# Mutations in a minibinder against anuran superoxide dismutase

The target is superoxide dismutase from Anura, possibly a single domain of the protein.

Target sequence: MEKVQGENDMERWERLEEITESERGVIKETWARVYANCEDVGVSILIRFFVNFPSAKQHFSQFKHMEDPLEMEGSVQLRKHGRRVMGAVNSVVENLGDPEKVTTVLSIVGKSHALKHKVEPVYFKILTGVMLEVFAEEYAKDFTPDVQLVWNKLRSLIYSHVQSAYKEVGWTQYPSNSV

Starting binder, 71 residues: MTEKEWPIEEAKEVIAFFKKDPNDRDTRKLFKLLVEELPEFEDDPDYEEYISDDVTLEALQKLLEKLKAQQ

Modelled complex:
Amino acid sequence: MEKVQGENDMERWERLEEITESERGVIKETWARVYANCEDVGVSILIRFFVNFPSAKQHFSQFKHMEDPLEMEGSVQLRKHGRRVMGAVNSVVENLGDPEKVTTVLSIVGKSHALKHKVEPVYFKILTGVMLEVFAEEYAKDFTPDVQLVWNKLRSLIYSHVQSAYKEVGWTQYPSNSV
Amino acid sequence: MTEKEWPIEEAKEVIAFFKKDPNDRDTRKLFKLLVEELPEFEDDPDYEEYISDDVTLEALQKLLEKLKAQQ
Repeated sequence: MEKVQGENDMERWERLEEITESERGVIKETWARVYANCEDVGVSILIRFFVNFPSAKQHFSQFKHMEDPLEMEGSVQLRKHGRRVMGAVNSVVENLGDPEKVTTVLSIVGKSHALKHKVEPVYFKILTGVMLEVFAEEYAKDFTPDVQLVWNKLRSLIYSHVQSAYKEVGWTQYPSNSV
Repeated sequence: MTEKEWPIEEAKEVIAFFKKDPNDRDTRKLFKLLVEELPEFEDDPDYEEYISDDVTLEALQKLLEKLKAQQ
């Protein structure tokens, strides 16, 4: 009577190609509104992320000493990083219909973060959650509950690919000596 | 995979996409994404070529050879 409990429901669900063509259209349309303001939105996301999850901030030498949100708002380096975050999401959105390219985008980002920043992969799940919170607050008319459900499917896809990238590079809880 | 090995592996993947469809703008964006994760190349004399929206297969191959030479 052993239960088949070795798989989490998120991983099993992700294997079913759950983002339909219609849902990809919803993502692209709503993303386009946000991406028009990508620098300011990227800054908003990062400030909320670092304020609410200061553990993540400690992995970034350029940001770990910033405690004041006003200092963060004025940071050229933080704005640059926000552009990179938004650009990476844009690459995923633009390539949603091409699984090989989505995998490559998220492999580049995931392996870089695992090996350079040594950030636990869960922070991608947290960051994209913060991202959707900002979208829902600042673009409420576009990010209805139904749209948010679709974006949560995208968040799951991103996290799954990032986890795979981390596994490929041999990520452990203490990755600095994993080679 | 090491910090030095992963960029070589990803550059090879992007080159493979270029060979399948050299005019694909999404592939050019993939290369730019990769270069943006390699800040040590910001001082490279060829940097503007690497980050160009019109980046070529030649530029990708040049970067790949520089990555191999560093390792």

All structures and outcomes here are computed predictions, and no binding has been measured.

1. The first round tests Lys20Leu in helix 1 of the binder, where the lysine forms a salt bridge with target Glu100. Computed binding falls sharply, and the starting binder remains the parent sequence. The variant cannot be placed reliably on the target, possibly because leucine has no charge to pair with the glutamate.

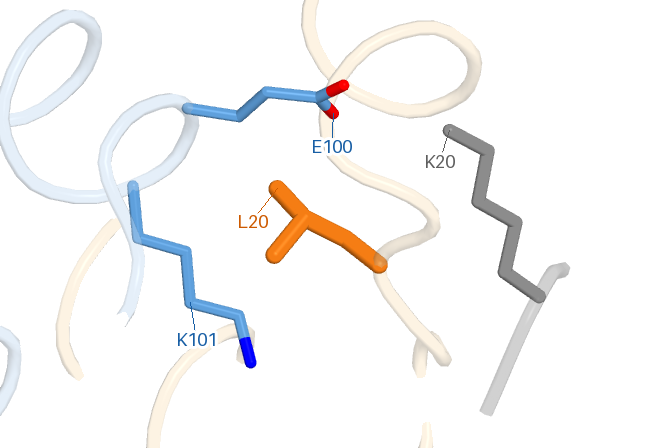
Lys20Leu overlaid on the parent's pose, with the old side chain gray, the new one orange, and target Glu100 and Lys101 blue. Here and below, any dashes link polar atoms that lie close in one sampled model; only those that persist from model to model count as bonds in the text.

2. Phe17Asn replaces a helix 1 ring that lies against target Glu100, Lys101 and Thr104. The result is a much poorer predicted binder. No dependable binding position emerges, which suggests that a small polar amide cannot replace the ring's broad packing surface.

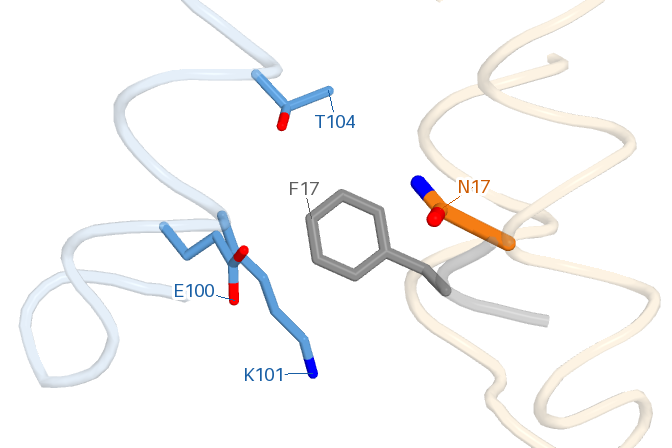
Phe17Asn beside target Glu100, Lys101 and Thr104.

3. Asp26Ser and Leu33Ile both alter helix 2. Asp26 touches target Asn95 and sits near the like charge of Glu94, while Leu33 rests on target Val105, Ile108 and Val109. Computed binding goes up greatly, and this variant becomes the parent sequence. Ser26 hydrogen-bonds to target Asn95 and Lys101, whereas Ile33 only grazes the hydrophobic patch. Binder Thr27 gains a hydrogen bond to target Lys101, and binder Glu36 settles against target Arg84. Relief of charge repulsion may contribute, but this round does not separate the two mutations.

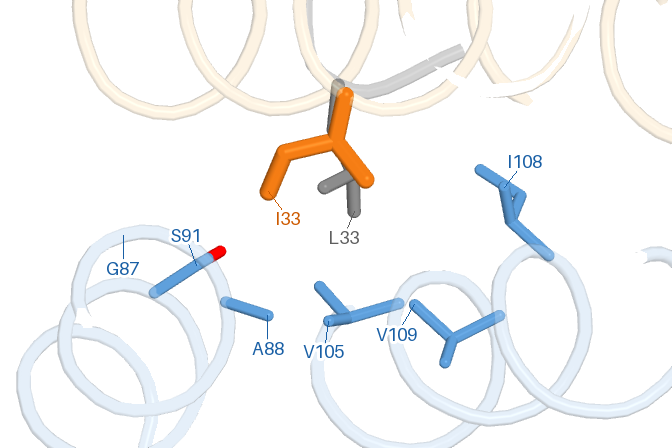
Leu33Ile among target Gly87, Ala88, Ser91, Val105, Ile108 and Val109.

4. Leu30Asp changes a helix 2 residue that contacts target Thr104 and Val105, and Glu40Asp shortens a loop residue paired with target Lys116. Predicted binding drops steeply. Asp30 still touches target Val105 and hydrogen-bonds to Ser91, but Asp40 has no stable partner, and binder Glu36 loses its backbone hydrogen bond to target Arg84. A charge beside a hydrophobic patch and a broken salt bridge are both plausible costs.

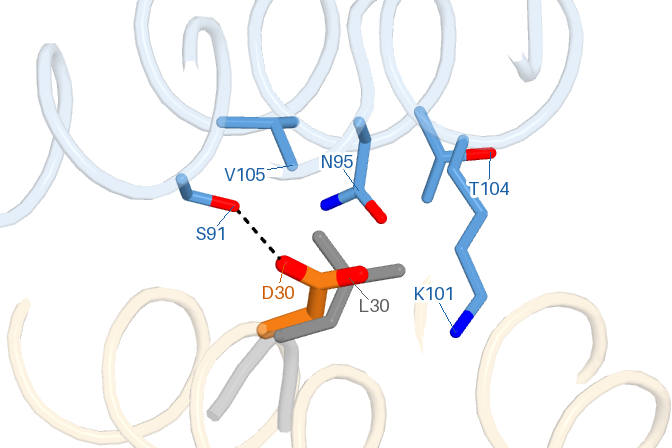
Leu30Asp with target Ser91, Asn95, Lys101, Thr104 and Val105.

5. Glu10Ser is combined with Glu42Asp. From helix 1, Glu10 hydrogen-bonds to target Ser107, touches Ile108 and pairs with Lys111; the binder's loop residue Glu42 pairs with target Lys80 and Arg84. Computed binding is essentially unchanged, and the parent sequence is retained. Ser10 keeps only the contact with target Ile108, and Asp42 just brushes target Arg84. The lost polar contacts may be worth little, or a new contact between binder Pro39 and target Lys116 may compensate.

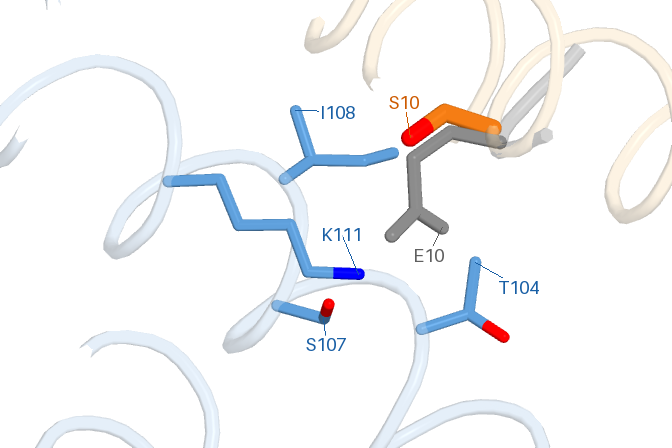
Glu10Ser near target Thr104, Ser107, Ile108 and Lys111.

6. Phe17Asn and Glu42Asp together alter the ring on target Glu100, Lys101 and Thr104 and the acid paired with target Lys80 and Arg84. This is a far poorer predicted binder. Asn17 scarcely reaches the ring's former partners, and Asp42 makes no lasting contact. Given rounds 2 and 5, loss of the ring is the likelier cause.

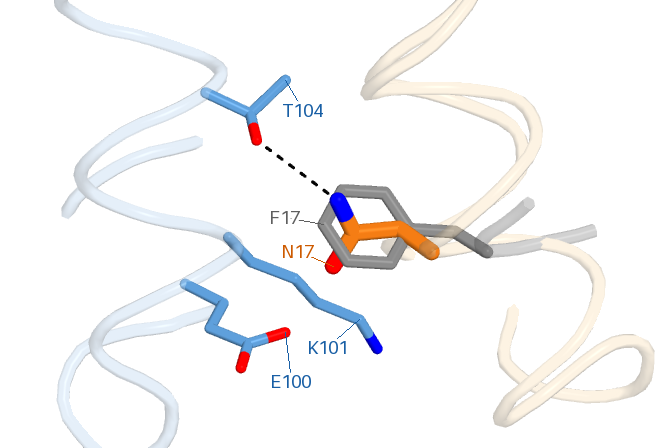
Phe17Asn facing target Glu100, Lys101 and Thr104.

7. Met1Leu and Leu38Glu change two loop residues: Met1 lies across target Lys111, Glu168 and Val169, and Leu38 skims target Lys116. Computed binding goes far down. Leu1 retains only target Val169. Glu38 forms a salt bridge with target Lys116, but binder Glu40 loses its own. Reduced packing at the terminus or crowding of acids in the loop could be responsible.

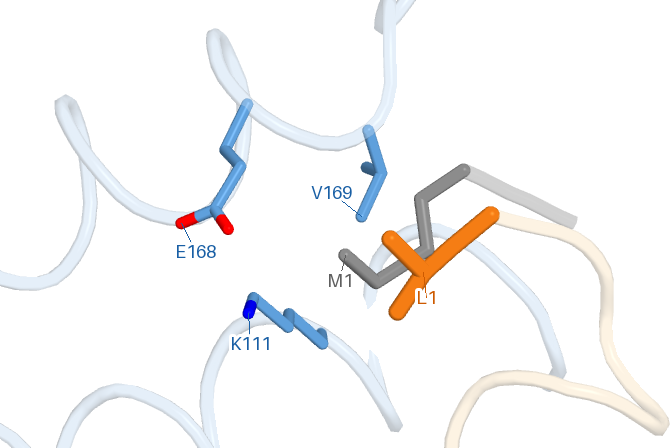
Met1Leu beside target Lys111, Glu168 and Val169.

8. Ile33Leu restores the starting residue where isoleucine lightly touches target Gly87, Ala88, Ser91, Val105, Ile108 and Val109. Predicted binding declines, so isoleucine is favored in its own right. Leu33 actually packs more closely, against target Ala88, Val105, Ile108 and Val109, while binder Glu36 stops packing against target Arg84. Isoleucine's shape may seat the helix better, though the contacts do not settle this.

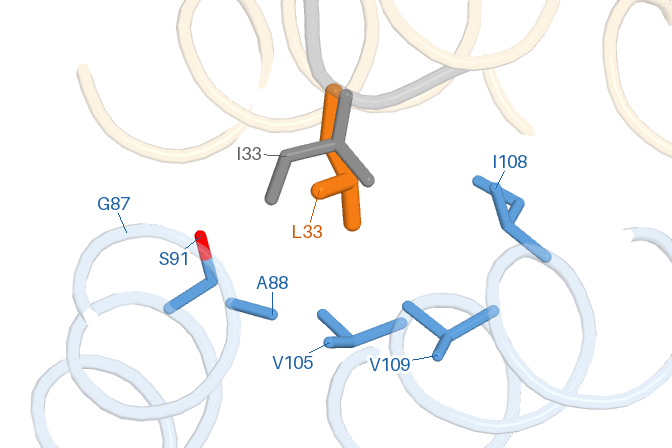
Ile33Leu among target Gly87, Ala88, Ser91, Val105, Ile108 and Val109.

9. Ser26Ala and Glu37Asn both lie in helix 2. Ser26 hydrogen-bonds to target Asn95 and Lys101, and Glu37 contacts target Ile108 and Ser112, hydrogen-bonding to the latter. The pair gives a poorer predicted binder. Asn37 preserves those contacts, but Ala26 lacks both hydrogen bonds, and binder Thr27 loses its bond to target Lys101. This points to the missing hydroxyl, although the lost charge at binder position 37 may also matter.

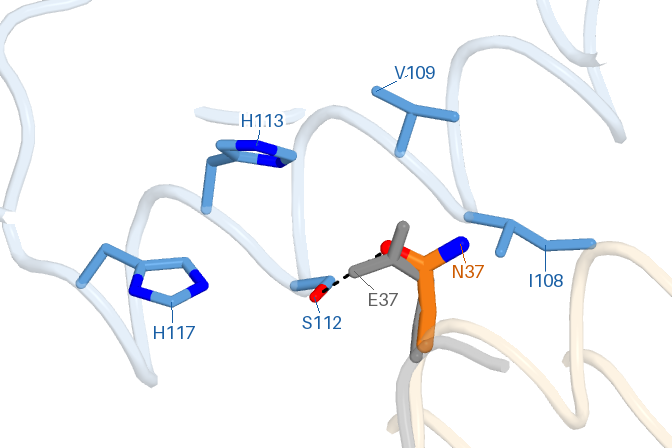
Glu37Asn with target Ile108, Val109, Ser112, His113 and His117.

10. Ser26Lys puts a long, basic side chain in place of the serine bonded to target Asn95 and Lys101. Computed binding holds about level, and the parent sequence keeps serine. Lys26 lies along target Glu94 and Asn95 and hydrogen-bonds to the Glu94 backbone. These contacts, with a positive charge near the glutamate, may offset the bonds lost from binder Ser26 and Thr27.

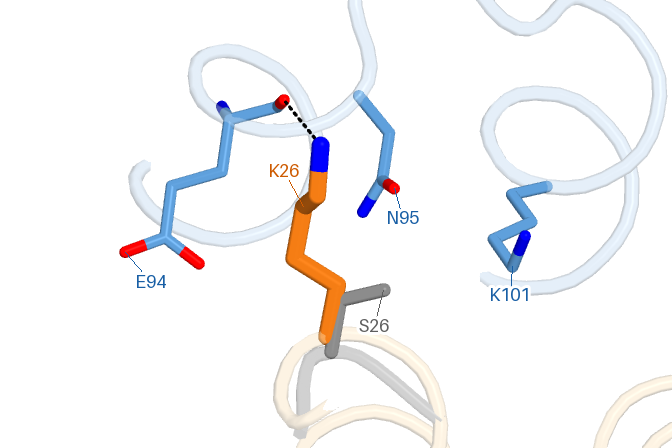
Ser26Lys near target Glu94, Asn95 and Lys101.

11. Met1Phe changes the residue spanning target Lys111, Glu168 and Val169, and Glu36Leu changes a helix 2 residue held to target Arg84 by packing and a backbone hydrogen bond. A large fall in computed binding follows. Phe1 touches only target Val169, and Leu36 hardly meets target Arg84. A rigid ring may fit less well than flexible methionine, and leucine cannot complement arginine's charge, but neither effect is isolated.

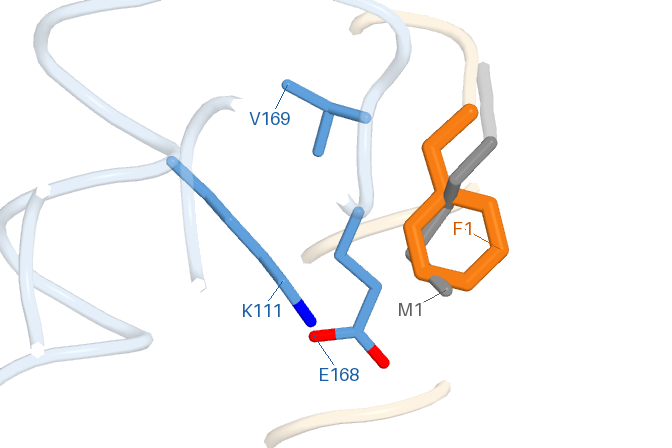
Met1Phe beside target Lys111, Glu168 and Val169.

12. Thr2Met and Asp24Gln fall in separate loops, where Thr2 grazes target Leu115 and Asp24 forms a salt bridge with target Lys101. Predicted binding is much weaker. Gln24 finds no steady partner, and Met2 reaches target Val169 while binder Met1 loses target Lys111 and Glu168. Either the missing charge pair or the rearranged terminus could explain the drop.

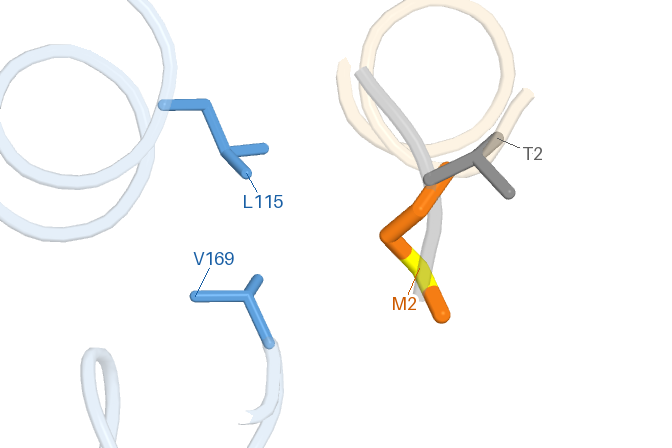
Thr2Met with target Leu115 and Val169.

13. Glu9Val replaces a helix 1 residue that has no persistent contact with the target. Computed binding goes up, and the mutation enters the parent sequence. Val9 only brushes target Lys111, and the salt bridge from binder Glu40 to target Lys116 disappears, so the contacts do not explain the gain.

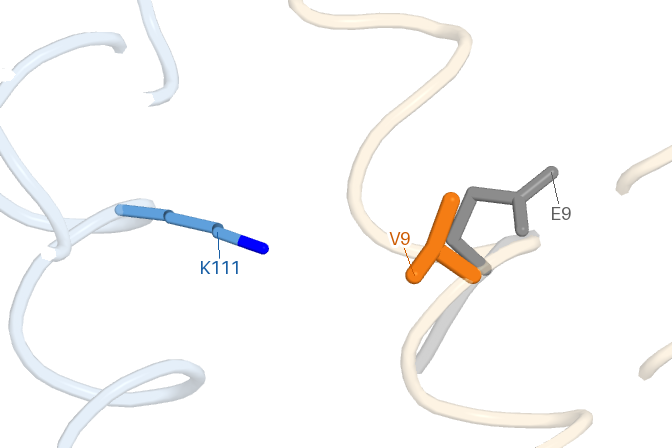
Glu9Val near target Lys111.

14. Phe17Tyr adds a hydroxyl to the ring resting on target Glu100, Lys101 and Thr104. The variant is a poorer predicted binder. Tyr17 hydrogen-bonds to target Thr104 and the Glu100 backbone but no longer packs against Glu100, and binder Ile33 loses its packing with target Val105. The new bonds may not repay the cost of stripping water from the hydroxyl.

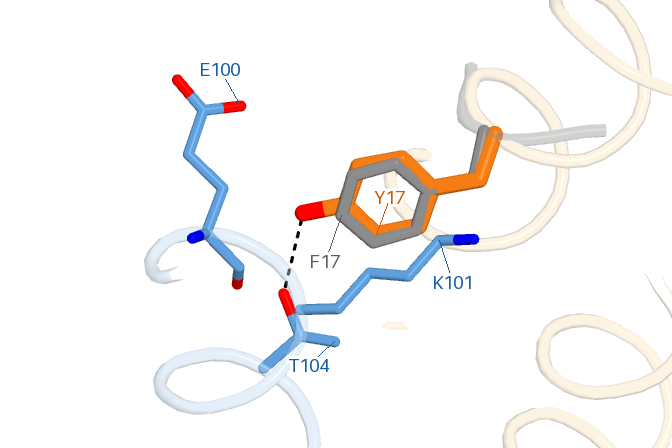
Phe17Tyr beside target Glu100, Lys101 and Thr104.

15. Phe17Arg exchanges the same ring, on target Glu100, Lys101 and Thr104, for a flexible cation. Computed binding goes down sharply. Arg17 forms a salt bridge with target Glu100 but gives up the packing. Together with asparagine and tyrosine, this suggests that the site prefers a nonpolar ring to polar partners.

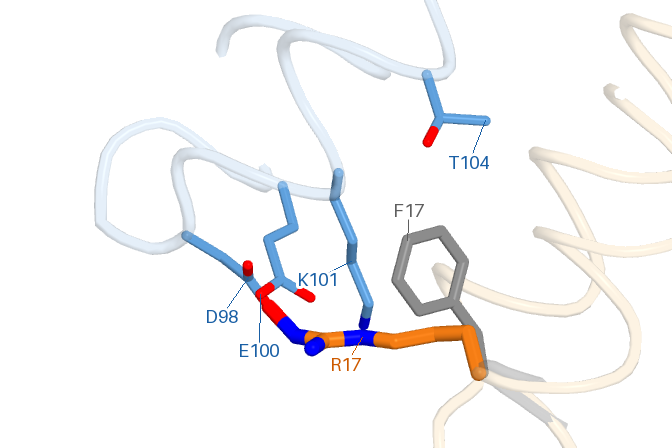
Phe17Arg with target Asp98, Glu100, Lys101 and Thr104.

16. Leu30Ile moves the branch point of the helix 2 side chain that contacts target Thor104 and Val105. It yields a better predicted binder and is kept. Ile30 lies against target Lys101 and Val105, and binder Lys29 gains packing with target Glu94. Unlike aspartate, isoleucine keeps the position hydrophobic, and its shape may fit this surface better than leucine's.

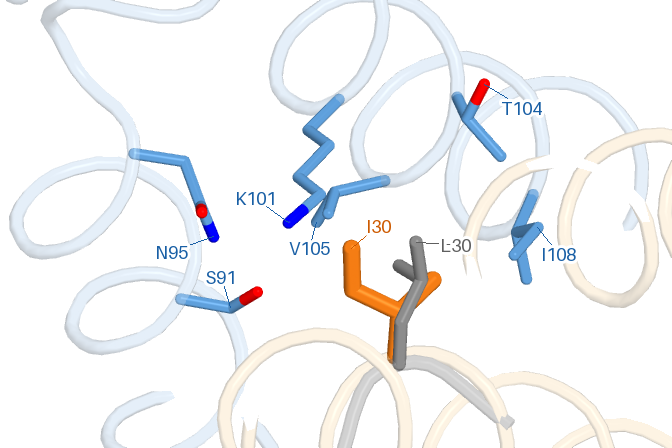
Leu30Ile among target Ser91, Asn95, Lys101, Thr104, Val105 and Ile108.

The best design carries Glu9Val, Asp26Ser, Leu30Ile and Leu33Ile. It is a far better predicted binder than the start, with a confidently modelled interface.

Final sequence: MTEKEWPIVEAKEVIAFFKKDPNDRSTRKIFKILVEELPEFEDDPDYEEYISDDVTLEALQKLLEKLKAQQ

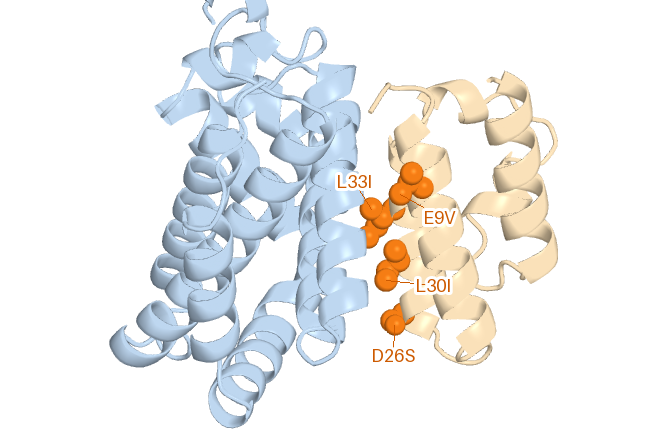
The final complex, with the target pale blue, the binder pale orange and side chains that differ from the start as orange spheres.

The predictions favor a binder that covers the target's helical surface from Glu100 to Leu115 with nonpolar side chains. On the binder, this means phenylalanine at 17 and isoleucine rather than leucine at 30 and 33, alongside the untested Trp6 and Leu34 on target Ile108. Valine is preferred to glutamate at binder position 9, for unclear reasons. Binder Met1 spans more of the target than leucine or phenylalanine does, though both are tested only alongside other mutations.

Around this core, the predictions favor complementary polar groups. Binder position 26 accepts serine or lysine near target Glu94 and Asn95. Binder Asp24 and Thr27 engage target Lys101, and binder Lys29, Glu36, Glu37 and Glu40 meet target Glu94, Arg84, Ser112 and Lys116, respectively. Binder Lys20 appears worth keeping, although its salt bridge is not among the final contacts, whereas Glu10 and Glu42 tolerate a joint change to shorter polar residues. The predictions disfavor polar or charged replacements for Phe17 and, less certainly because the evidence comes from paired mutations, an acid at binder position 26 or 30 and the loss of one at 24 or 36.